# Mutating an antibody Fv against a YCII-related domain-containing protein

The target is a YCII-related domain-containing protein from an Actinomycetota bacterium: MKKFIFLYNSEPNAVPSDSDMDVWMQWFDSIKESIVEMGNPLTDGMLVTSGPATKIAPKMNPISGYSVIKAKDMEGAITIAKTCPSQTGLQVYEAIEM

The starting Fv, numbered sequentially along each chain: VH: EVQLVQSGAEVKKPGASVKVSCKASGYNIRAFFLYWVRQAPGQGLEWIGEILPLYGVINFNEKFKSRATLTVDTSTSTAYLELSSLRSEDTAVYYCARLLGDSYWGQGTLVTVSS VL: DIQMTQSPSSLSASVGDRVTITCKASQNVKVFVAWFQQKPGKAPKGLIRSSKKLLSGVPSRFSGSGSGTDFTLTISSLQPEDFATYYCQQYDKVPLTFGQGTKVEIK

Predicted starting complex, target first:
């Protein structure tokens, strides 16, 4: 089993409703055998370089949360990701074990 | 184990305020809606409002919006409902609850408003 | 605001009976209805979320169904510990609203 990072997109300034929270928790329960880490919601990010730290400029659909998922391969990870309730989508990265 | 433990019963005069506390343990109080619900004697359940601290979300039943304040102190993992300008019809048991996934309720706080 | 109307307001039943409680929403709430049980002097206890999802530790004799505006809680074989008041709640839209309650009494 390989590890994958799911990065969930959201609408700018979106806030979850009561029913949104319920739908997401039910989805996590439905994929619980594939979860390595359920993850957490994320706030605004900072870009750190050699200069002063700066806020990451808002994109159309900012990253608002993450999870760590196990699957056999990228195709398996994408199959899981397609069941996600997100309307704004998510990004899937393989985390290579070193 | 998730637990919600509320402050003790209160007796108030009309026009006063009350502040009910709800101490959460076993989860991160910032990340979940915490609901406030009341029940007058012999009556049904009435939603007062909700707070989701991580996103700064506070929603109220319009009936209470002008008199109710919801706060969370994340350092003590304690939520508060403050209700001002109390009337006799505010006599009720007040509950805090987390209802995402499984259901967790505080034990209730009786607030009695009498002259 | 979305009104939740329960039927019946009360009922009497015997141990072993099949009990059905209905809840009608004044607007489409999709599947976002929860059911609660409350005994006198106690906090409510969650039974069902998302119309039909049974919560942890709830006996399998409890079931829920429905979507849109019409929802049902069923107890397939009533037990002595099931005599209580039952509430539905919609959580599709703020303000969240409860039904008026259904009292289930021993015959």
């Amino acid at each position: 089993m390989k590890k994958f990072i799911f990065l969930y997109n959201s609408e700018p300034n979106a806030v979850p409703s009561d029913s949104d929270m319920d739908v997401w928790m039910q989805w996590f329960d439905s994929i619980k055998e594939s979860i390595v880490e359920m993850g957490n919601p994320l706030t605004d990010g900072m870009l750190v370089t050699s200069g002063p730290a700066t806020k990451i400029a808002p994109k159309m659909n900012p990253i608002s949360g993450y999870s760590v998922i196990k699957a056999k391969d990228m195709e398996g990870a994408i199959t899981i990701a397609k069941t996600c309730p997100s309307q704004t989508g998510l990004q899937v990265y393989e985390a290579i074990e070193m | 184990e998730v637990q919600l433990v509320q402050s003790g019963a209160e007796v108030k005069k009309p026009g006063a305020s009350v502040k009910v506390s709800c101490k959460a343990s076993g989860y991160n109080i910032r990340a979940f809606f915490l609901y406030w619900v009341r029940q007058a004697p012999g009556q049904g359940l009435e939603w007062i409002g909700e707070i989701l601290p991580l996103y700064g979300v506070i929603n109220f039943n319009e009936k209470f919006k002008s008199r109710a304040t919801l706060t969370v102190d994340t350092s003590t993992s304690t939520a508060y409902l403050e209700l001002s300008s109390l009337r006799s019809e505010d006599t009720a048991v007040y509950y805090c609850a987390r209802l995402l996934g499984d259901s967790y309720w505080g034990q209730g706080t009786l607030v009695t408003v009498s002259s | 605001d979305i009104q939740m109307t329960q039927s019946p307001s009360s009922l009497s039943a015997s141990v072993g009976d099949r009990v059905t409680i209905t809840c009608k929403a004044s607007q489409n709430v999709k599947v976002f209805v929860a059911w609660f049980q409350q005994k006198p002097g106690k906090a409510p206890k969650g039974l069902i979320r998302s119309s039909k999802k049974l919560l942890s530790g709830v006996p399998s004799r409890f079931s829920g169904s429905g979507s849109g505006t019409d929802f049902t809680l069923t107890i397939s074989s009533l037990q002595p510990e099931d005599f209580a008041t039952y509430y539905c709640q919609q959580y599709d839209k703020v303000p969240l609203t409860f039904g008026q309650g259904t009292k289930v009494e021993i015959k």

Nothing here was made or tested; all structures and binding effects are computed.

## Round 1

VH Phe33 touches target Ser17, Asp18 and Met21; VL Tyr91 touches Asp18 and Ser19 and hydrogen-bonds to Asp22. Would VH Phe33→Gln + VL Tyr91→Asn be a step backward?

Prediction: Yes, binding worsens sharply, and no reliable complex emerges. Small amides probably cannot replace the rings' broad surfaces. The starting design remains the running best.

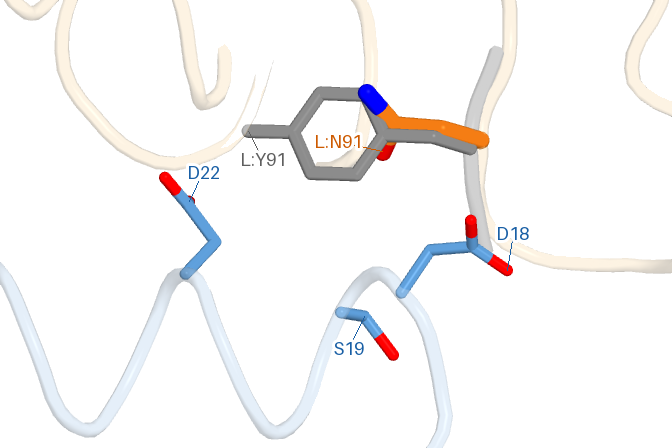
VL Tyr91→Asn (old side chain gray, new orange) is overlaid on the earlier pose beside target Asp18, Ser19 and Asp22 (blue). Each close-up shows one of several predicted models, with close polar atoms joined by dashes; the description keeps to bonds found in a majority of the models.

## Round 2

VL Arg49 forms a salt bridge with target Asp22, and VL Leu96 rests against Asp18. Does VL Arg49→Val + VL Leu96→Tyr retain, exceed or fall short of the running best's binding?

Prediction: It falls far short, with no dependable pose. Lost charge pairing, crowding by tyrosine or both could be responsible.

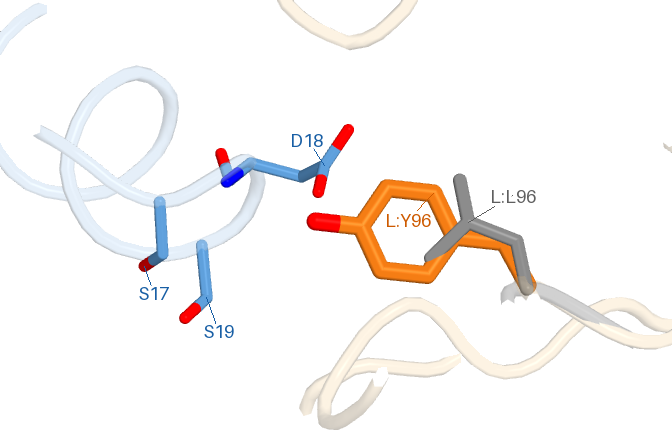
VL Leu96→Tyr is overlaid on the earlier pose beside target Ser17, Asp18 and Ser19.

## Round 3

VH Arg30 makes no lasting contact; VH Leu100 lies against target Met21 and Asp22. Should we worry about VH Arg30→Ala + VH Leu100→Asn?

Prediction: Yes, binding is much worse and the pose uncertain. Polar asparagine may suit the greasy methionine poorly.

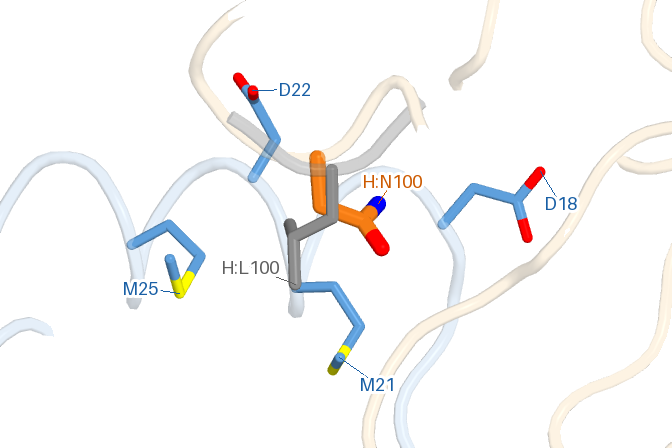
VH Leu100→Asn appears with target Asp18, Met21, Asp22 and Met25.

## Round 4

VH Ala31 grazes target Met21, while VH Leu99 has no consistent partner. How does VH Ala31→Val + VH Leu99→Pro fare?

Prediction: About equally, so neither mutation is kept. The valine reaches target Pro41, a contact that brings no evident net gain.

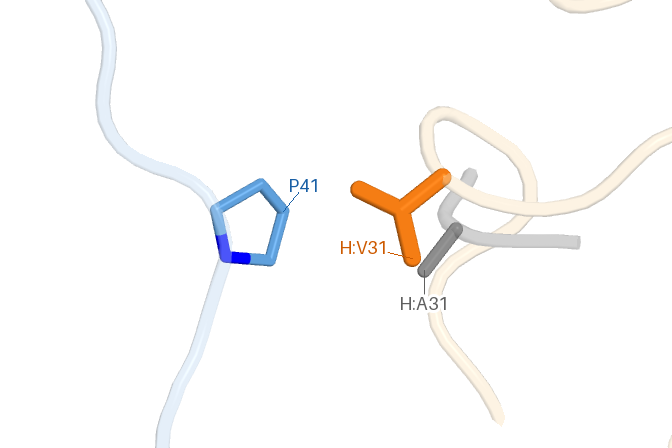
VH Ala31→Val appears with target Pro41.

## Round 5

VH Glu50 sits near target Asp18, which VL Leu96 also touches. Does VH Glu50→Lys + VL Leu96→Ile raise, lower or preserve binding?

Prediction: It raises binding greatly, and this becomes the running best. The lysine lies against Asp18 and forms a salt bridge, while the isoleucine only brushes it. Turning repulsion between acids into attraction is the likely cause, though the mutations are not tested separately.

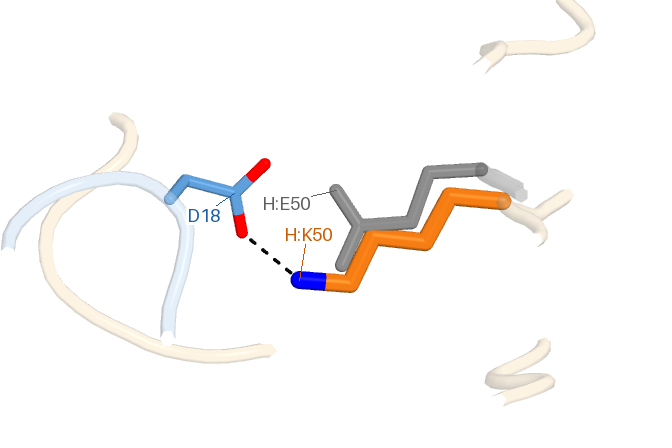
VH Glu50→Lys appears with target Asp18.

## Round 6

VH Tyr35 hydrogen-bonds to target Asp18, and VL Tyr91 to target Asp22. Would VH Tyr35→Asn + VL Tyr91→Arg set the binder back?

Prediction: Yes, binding worsens. The asparagine loses contact and the arginine merely skims target Asp18 and Ser19, although VL Arg49 gains a salt bridge to target Asp29. Extra positive charge apparently cannot replace well-placed tyrosines.

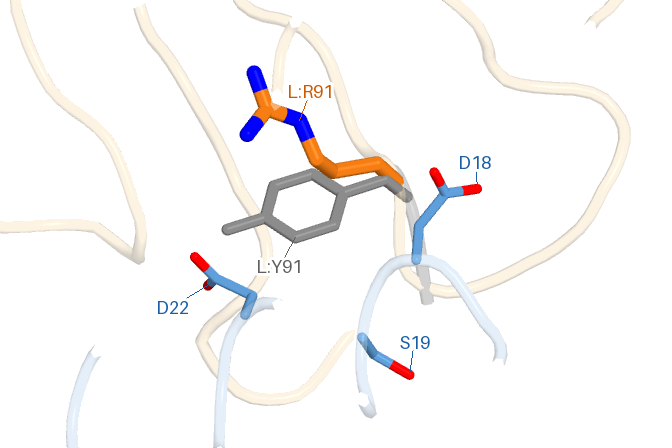
VL Tyr91→Arg appears with target Asp18, Ser19 and Asp22.

## Round 7

VH Ala31 grazes target Met21; VH Leu100 now contacts Met21, Asp22 and Met25. Does VH Ala31→Val + VH Leu100→Trp match, exceed or trail the running best?

Prediction: It roughly matches it and is not kept. The valine has no stable contact. The tryptophan meets target Pro16, Asp18 and Met21 and hydrogen-bonds to the Ser17 and Asp18 backbone. However, VH Phe33 loses Asp18 and Met21, so gains and losses may cancel.

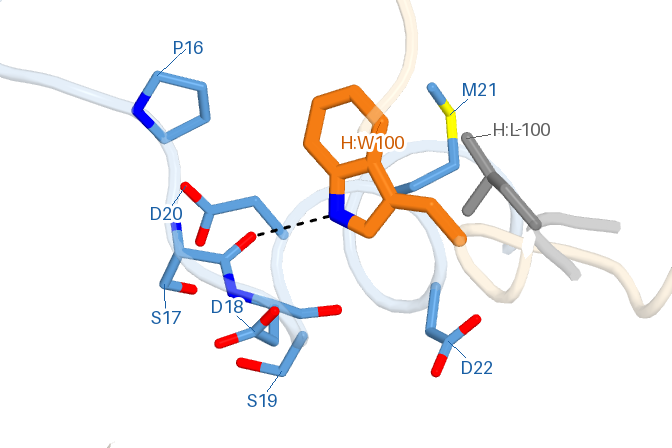
VH Leu100→Trp appears with target Pro16 through Asp22.

## Round 8

VH Leu100 covers target Met21, Asp22 and Met25; VL Ile96 brushes Asp18. Does VH Leu100→Gly + VL Ile96→Pro put binding at risk?

Prediction: Yes, binding weakens. The glycine only grazes target Met25 and the proline has no steady partner, suggesting that lost packing is the cost.

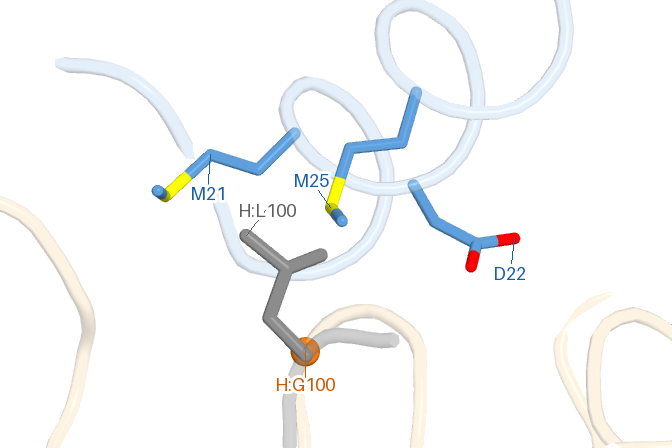
VH Leu100→Gly appears with target Met21, Asp22 and Met25.

## Round 9

VH Lys50 pairs with target Asp18, and VH Leu100 contacts Met21, Asp22 and Met25. How does VH Lys50→Glu + VH Leu100→Asn compare with the running best?

Prediction: It fares far worse. The glutamate faces Asp18 and the asparagine keeps only Met21, though VH Phe32 picks up Met25. Renewed repulsion probably compounds the reduced packing.

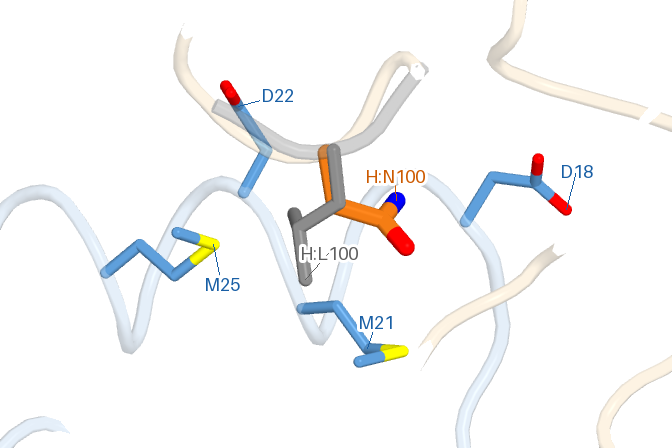
VH Leu100→Asn appears with target Asp18, Met21, Asp22 and Met25.

## Round 10

VH Arg30 now skims target Thr43; VH Leu100 still contacts Met21, Asp22 and Met25. Does VH Arg30→Tyr + VH Leu100→Trp raise, lower or preserve binding?

Prediction: It raises binding, and both mutations join the running best. The tryptophan again meets target Pro16, Asp18 and Met21 and bonds to the Ser17 and Asp18 backbone. VH Phe32 gains Met21 and VL Ile96 settles against Asp18, while VH Phe33 loses Ser17, Asp18 and Met21. The tyrosine has no lasting contact, so the contacts do not clearly explain the difference from round 7.

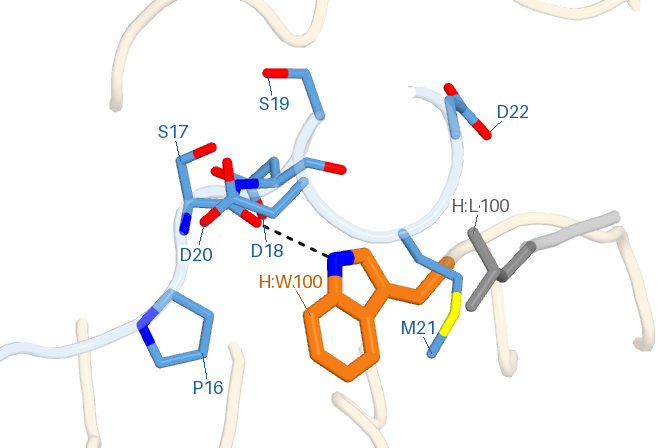
VH Leu100→Trp appears with target Pro16 through Asp22.

## Round 11

VH Lys50 and VL Ile96 both contact target Asp18. Would VH Lys50→Glu + VL Ile96→Lys be a step backward?

Prediction: Yes, a large one, leaving no trustworthy pose. A lysine supplied from VL seemingly cannot compensate for an acid at VH 50.

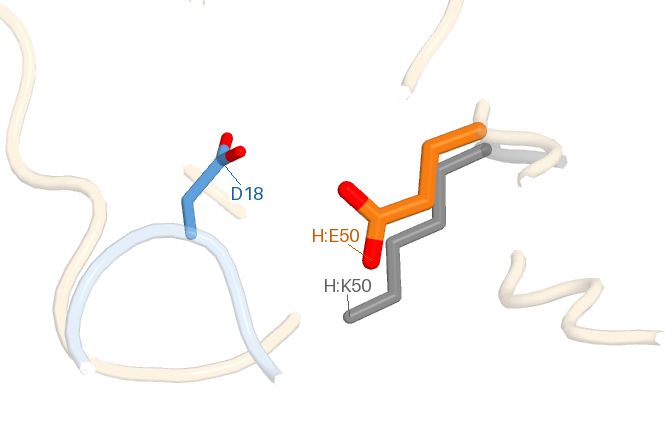
VH Lys50→Glu appears with target Asp18.

## Round 12

VH Phe33 now rests on target Pro16, and VL Phe32 on Ser19 and Val23. Does VH Phe33→His + VL Phe32→Leu retain, exceed or fall short of current binding?

Prediction: It falls short. The histidine hydrogen-bonds to the target backbone at Pro16, as VL Arg49 does at Asp18, but the leucine loses Val23 and VL Ile96 loses Asp18. The new bonds apparently do not repay the lost packing.

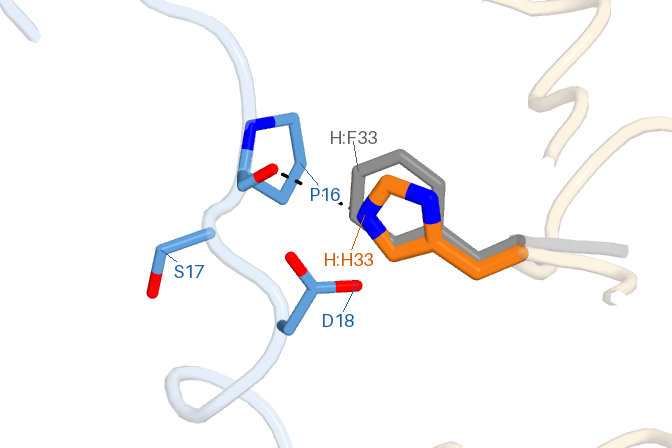
VH Phe33→His appears with target Pro16, Ser17 and Asp18.

## Round 13

VH Tyr30 has no stable partner; VH Gly101 hydrogen-bonds through its backbone to target Asp22. Should VH Tyr30→Ile + VH Gly101→Ile worry us?

Prediction: Yes, binding declines. VH Ile30 stays unengaged, and VH Ile101 touches target Met21 without the Asp22 bond. VH Phe32 loses Met21, while VH Phe33 regains Ser17 and Asp18. A branched side chain may distort the loop.

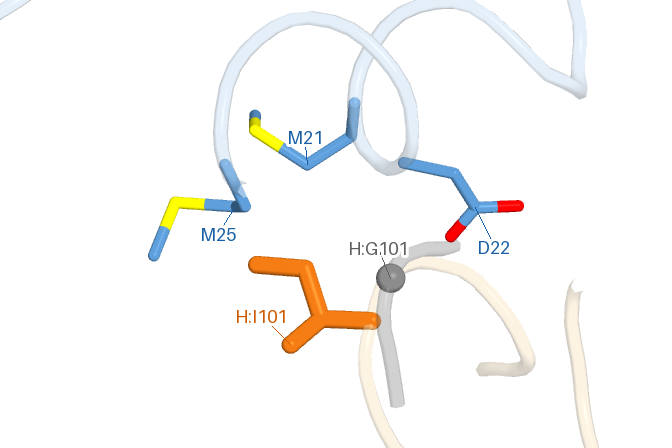
VH Gly101→Ile appears with target Met21, Asp22 and Met25.

## Round 14

VH Asp102 makes no consistent contact; VL Arg49 pairs with target Asp22. How does VH Asp102→Thr + VL Arg49→Lys fare?

Prediction: It fares worse. The lysine keeps the salt bridge and the threonine remains unengaged, so the contacts leave this unexplained.

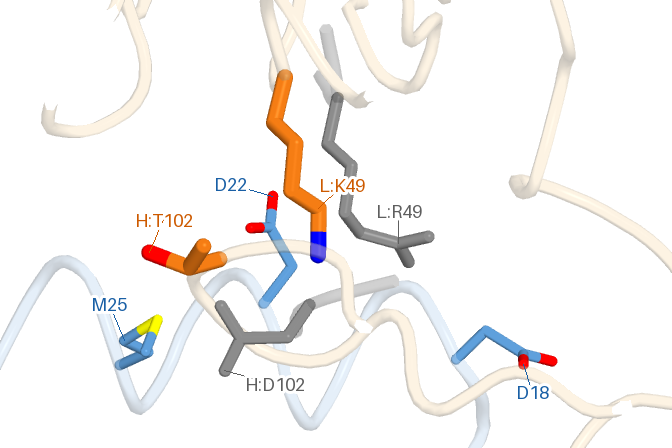
VH Asp102→Thr + VL Arg49→Lys appear with target Asp18, Asp22 and Met25.

## Round 15

VH Phe33 touches target Pro16, and the VH Gly101 backbone bonds to Asp22. Does VH Phe33→Glu + VH Gly101→Asn strengthen, weaken or preserve binding?

Prediction: It weakens binding severely, and the complex cannot be placed reliably. The acidic target patch may repel glutamate, and replacing glycine may strain the loop.

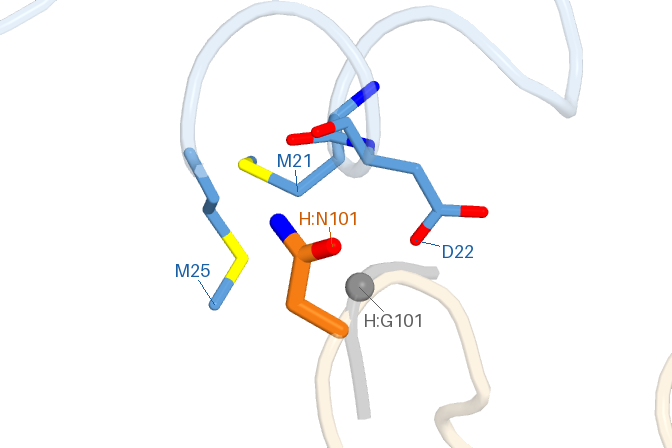
VH Gly101→Asn is overlaid on the earlier pose beside target Met21, Asp22 and Met25.

## Round 16

VH Tyr55 lies against target Val15 and Pro16; VH Asp102 has no steady partner. Would VH Tyr55→Val + VH Asp102→Trp be a setback?

Prediction: Yes, binding is far worse, with no convincing pose. Valine may be too short for this nonpolar patch, and tryptophan could disturb CDR-H3.

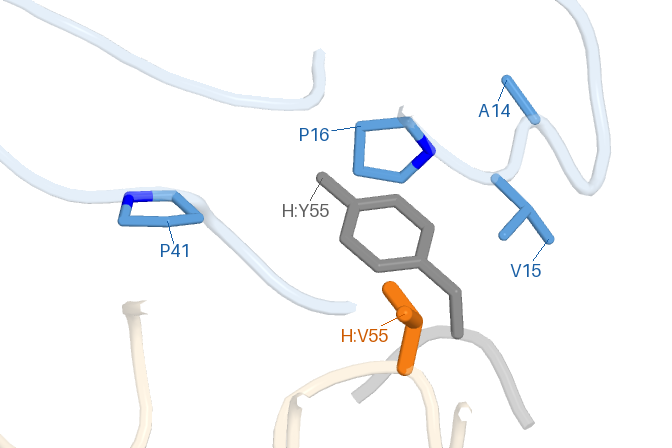
VH Tyr55→Val appears with target Ala14, Val15, Pro16 and Pro41.

## Round 17

VH Phe33 contacts target Pro16; VL Tyr91 touches Asp18 and Ser19 and hydrogen-bonds to Asp22. Does VH Phe33→Leu + VL Tyr91→Phe match, exceed or trail the running best?

Prediction: It trails by far, and the pose is uncertain. Phenylalanine lacks the hydroxyl that presumably bonds to Asp22, though losing the VH ring may matter too.

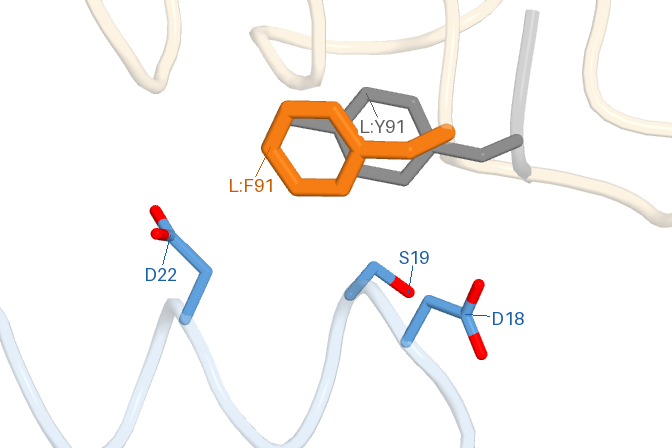
VL Tyr91→Phe appears with target Asp18, Ser19 and Asp22.

## Round 18

VH Lys50 bridges to target Asp18, while VH Asp102 makes no lasting contact. Is VH Lys50→Glu + VH Asp102→Pro cause for concern?

Prediction: Yes, binding drops steeply, with no dependable complex. Charge repulsion is again the likely cause, and proline may also bend CDR-H3.

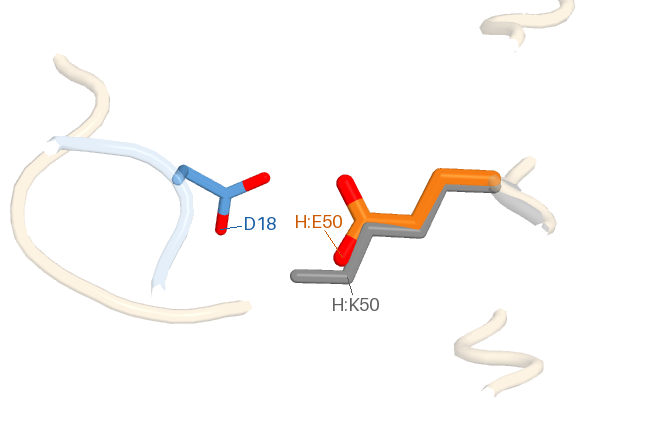
VH Lys50→Glu is overlaid on the earlier pose beside target Asp18.

## What this target wants

The best design comes from round 10 and is predicted to bind far better than the start. It carries VH Arg30→Tyr + VH Glu50→Lys + VH Leu100→Trp + VL Leu96→Ile.

Its sequence: VH: EVQLVQSGAEVKKPGASVKVSCKASGYNIYAFFLYWVRQAPGQGLEWIGKILPLYGVINFNEKFKSRATLTVDTSTSTAYLELSSLRSEDTAVYYCARLWGDSYWGQGTLVTVSS VL: DIQMTQSPSSLSASVGDRVTITCKASQNVKVFVAWFQQKPGKAPKGLIRSSKKLLSGVPSRFSGSGSGTDFTLTISSLQPEDFATYYCQQYDKVPITFGQGTKVEIK

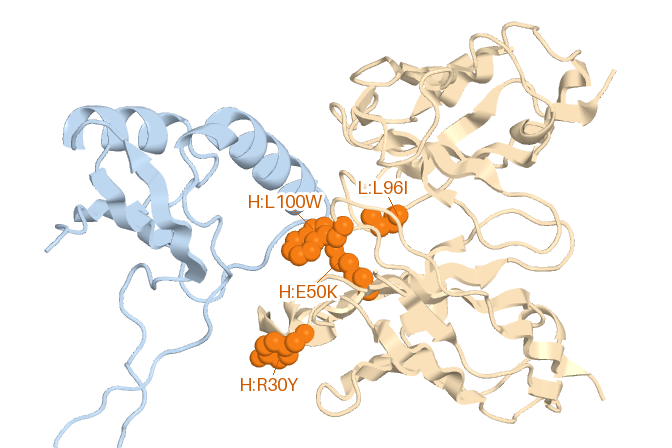
The final complex shows the target in pale blue, the binder in pale orange and the mutated side chains as orange spheres.

Because mutations come in pairs, preferences at single positions are inferences. The predictions favor well-placed partners for the target's acids: VH Lys50 and VH Tyr35 for Asp18, and VL Arg49, VL Tyr91 and the VH Gly101 backbone for Asp22.

Around these, they favor large nonpolar or aromatic side chains: tryptophan or leucine at VH 100 against target Met21, VH Phe33 and VH Tyr55 over the target's Val15–Pro16 stretch, and VL Phe32 against target Ser19 and Val23.

They disfavor an acid at VH 50, a small or polar side chain at VH 100, added bulk at VH 101 and replacing the interface aromatics. Even conservative swaps can cost predicted binding, and a new hydrogen bond or positive charge need not make up for lost packing.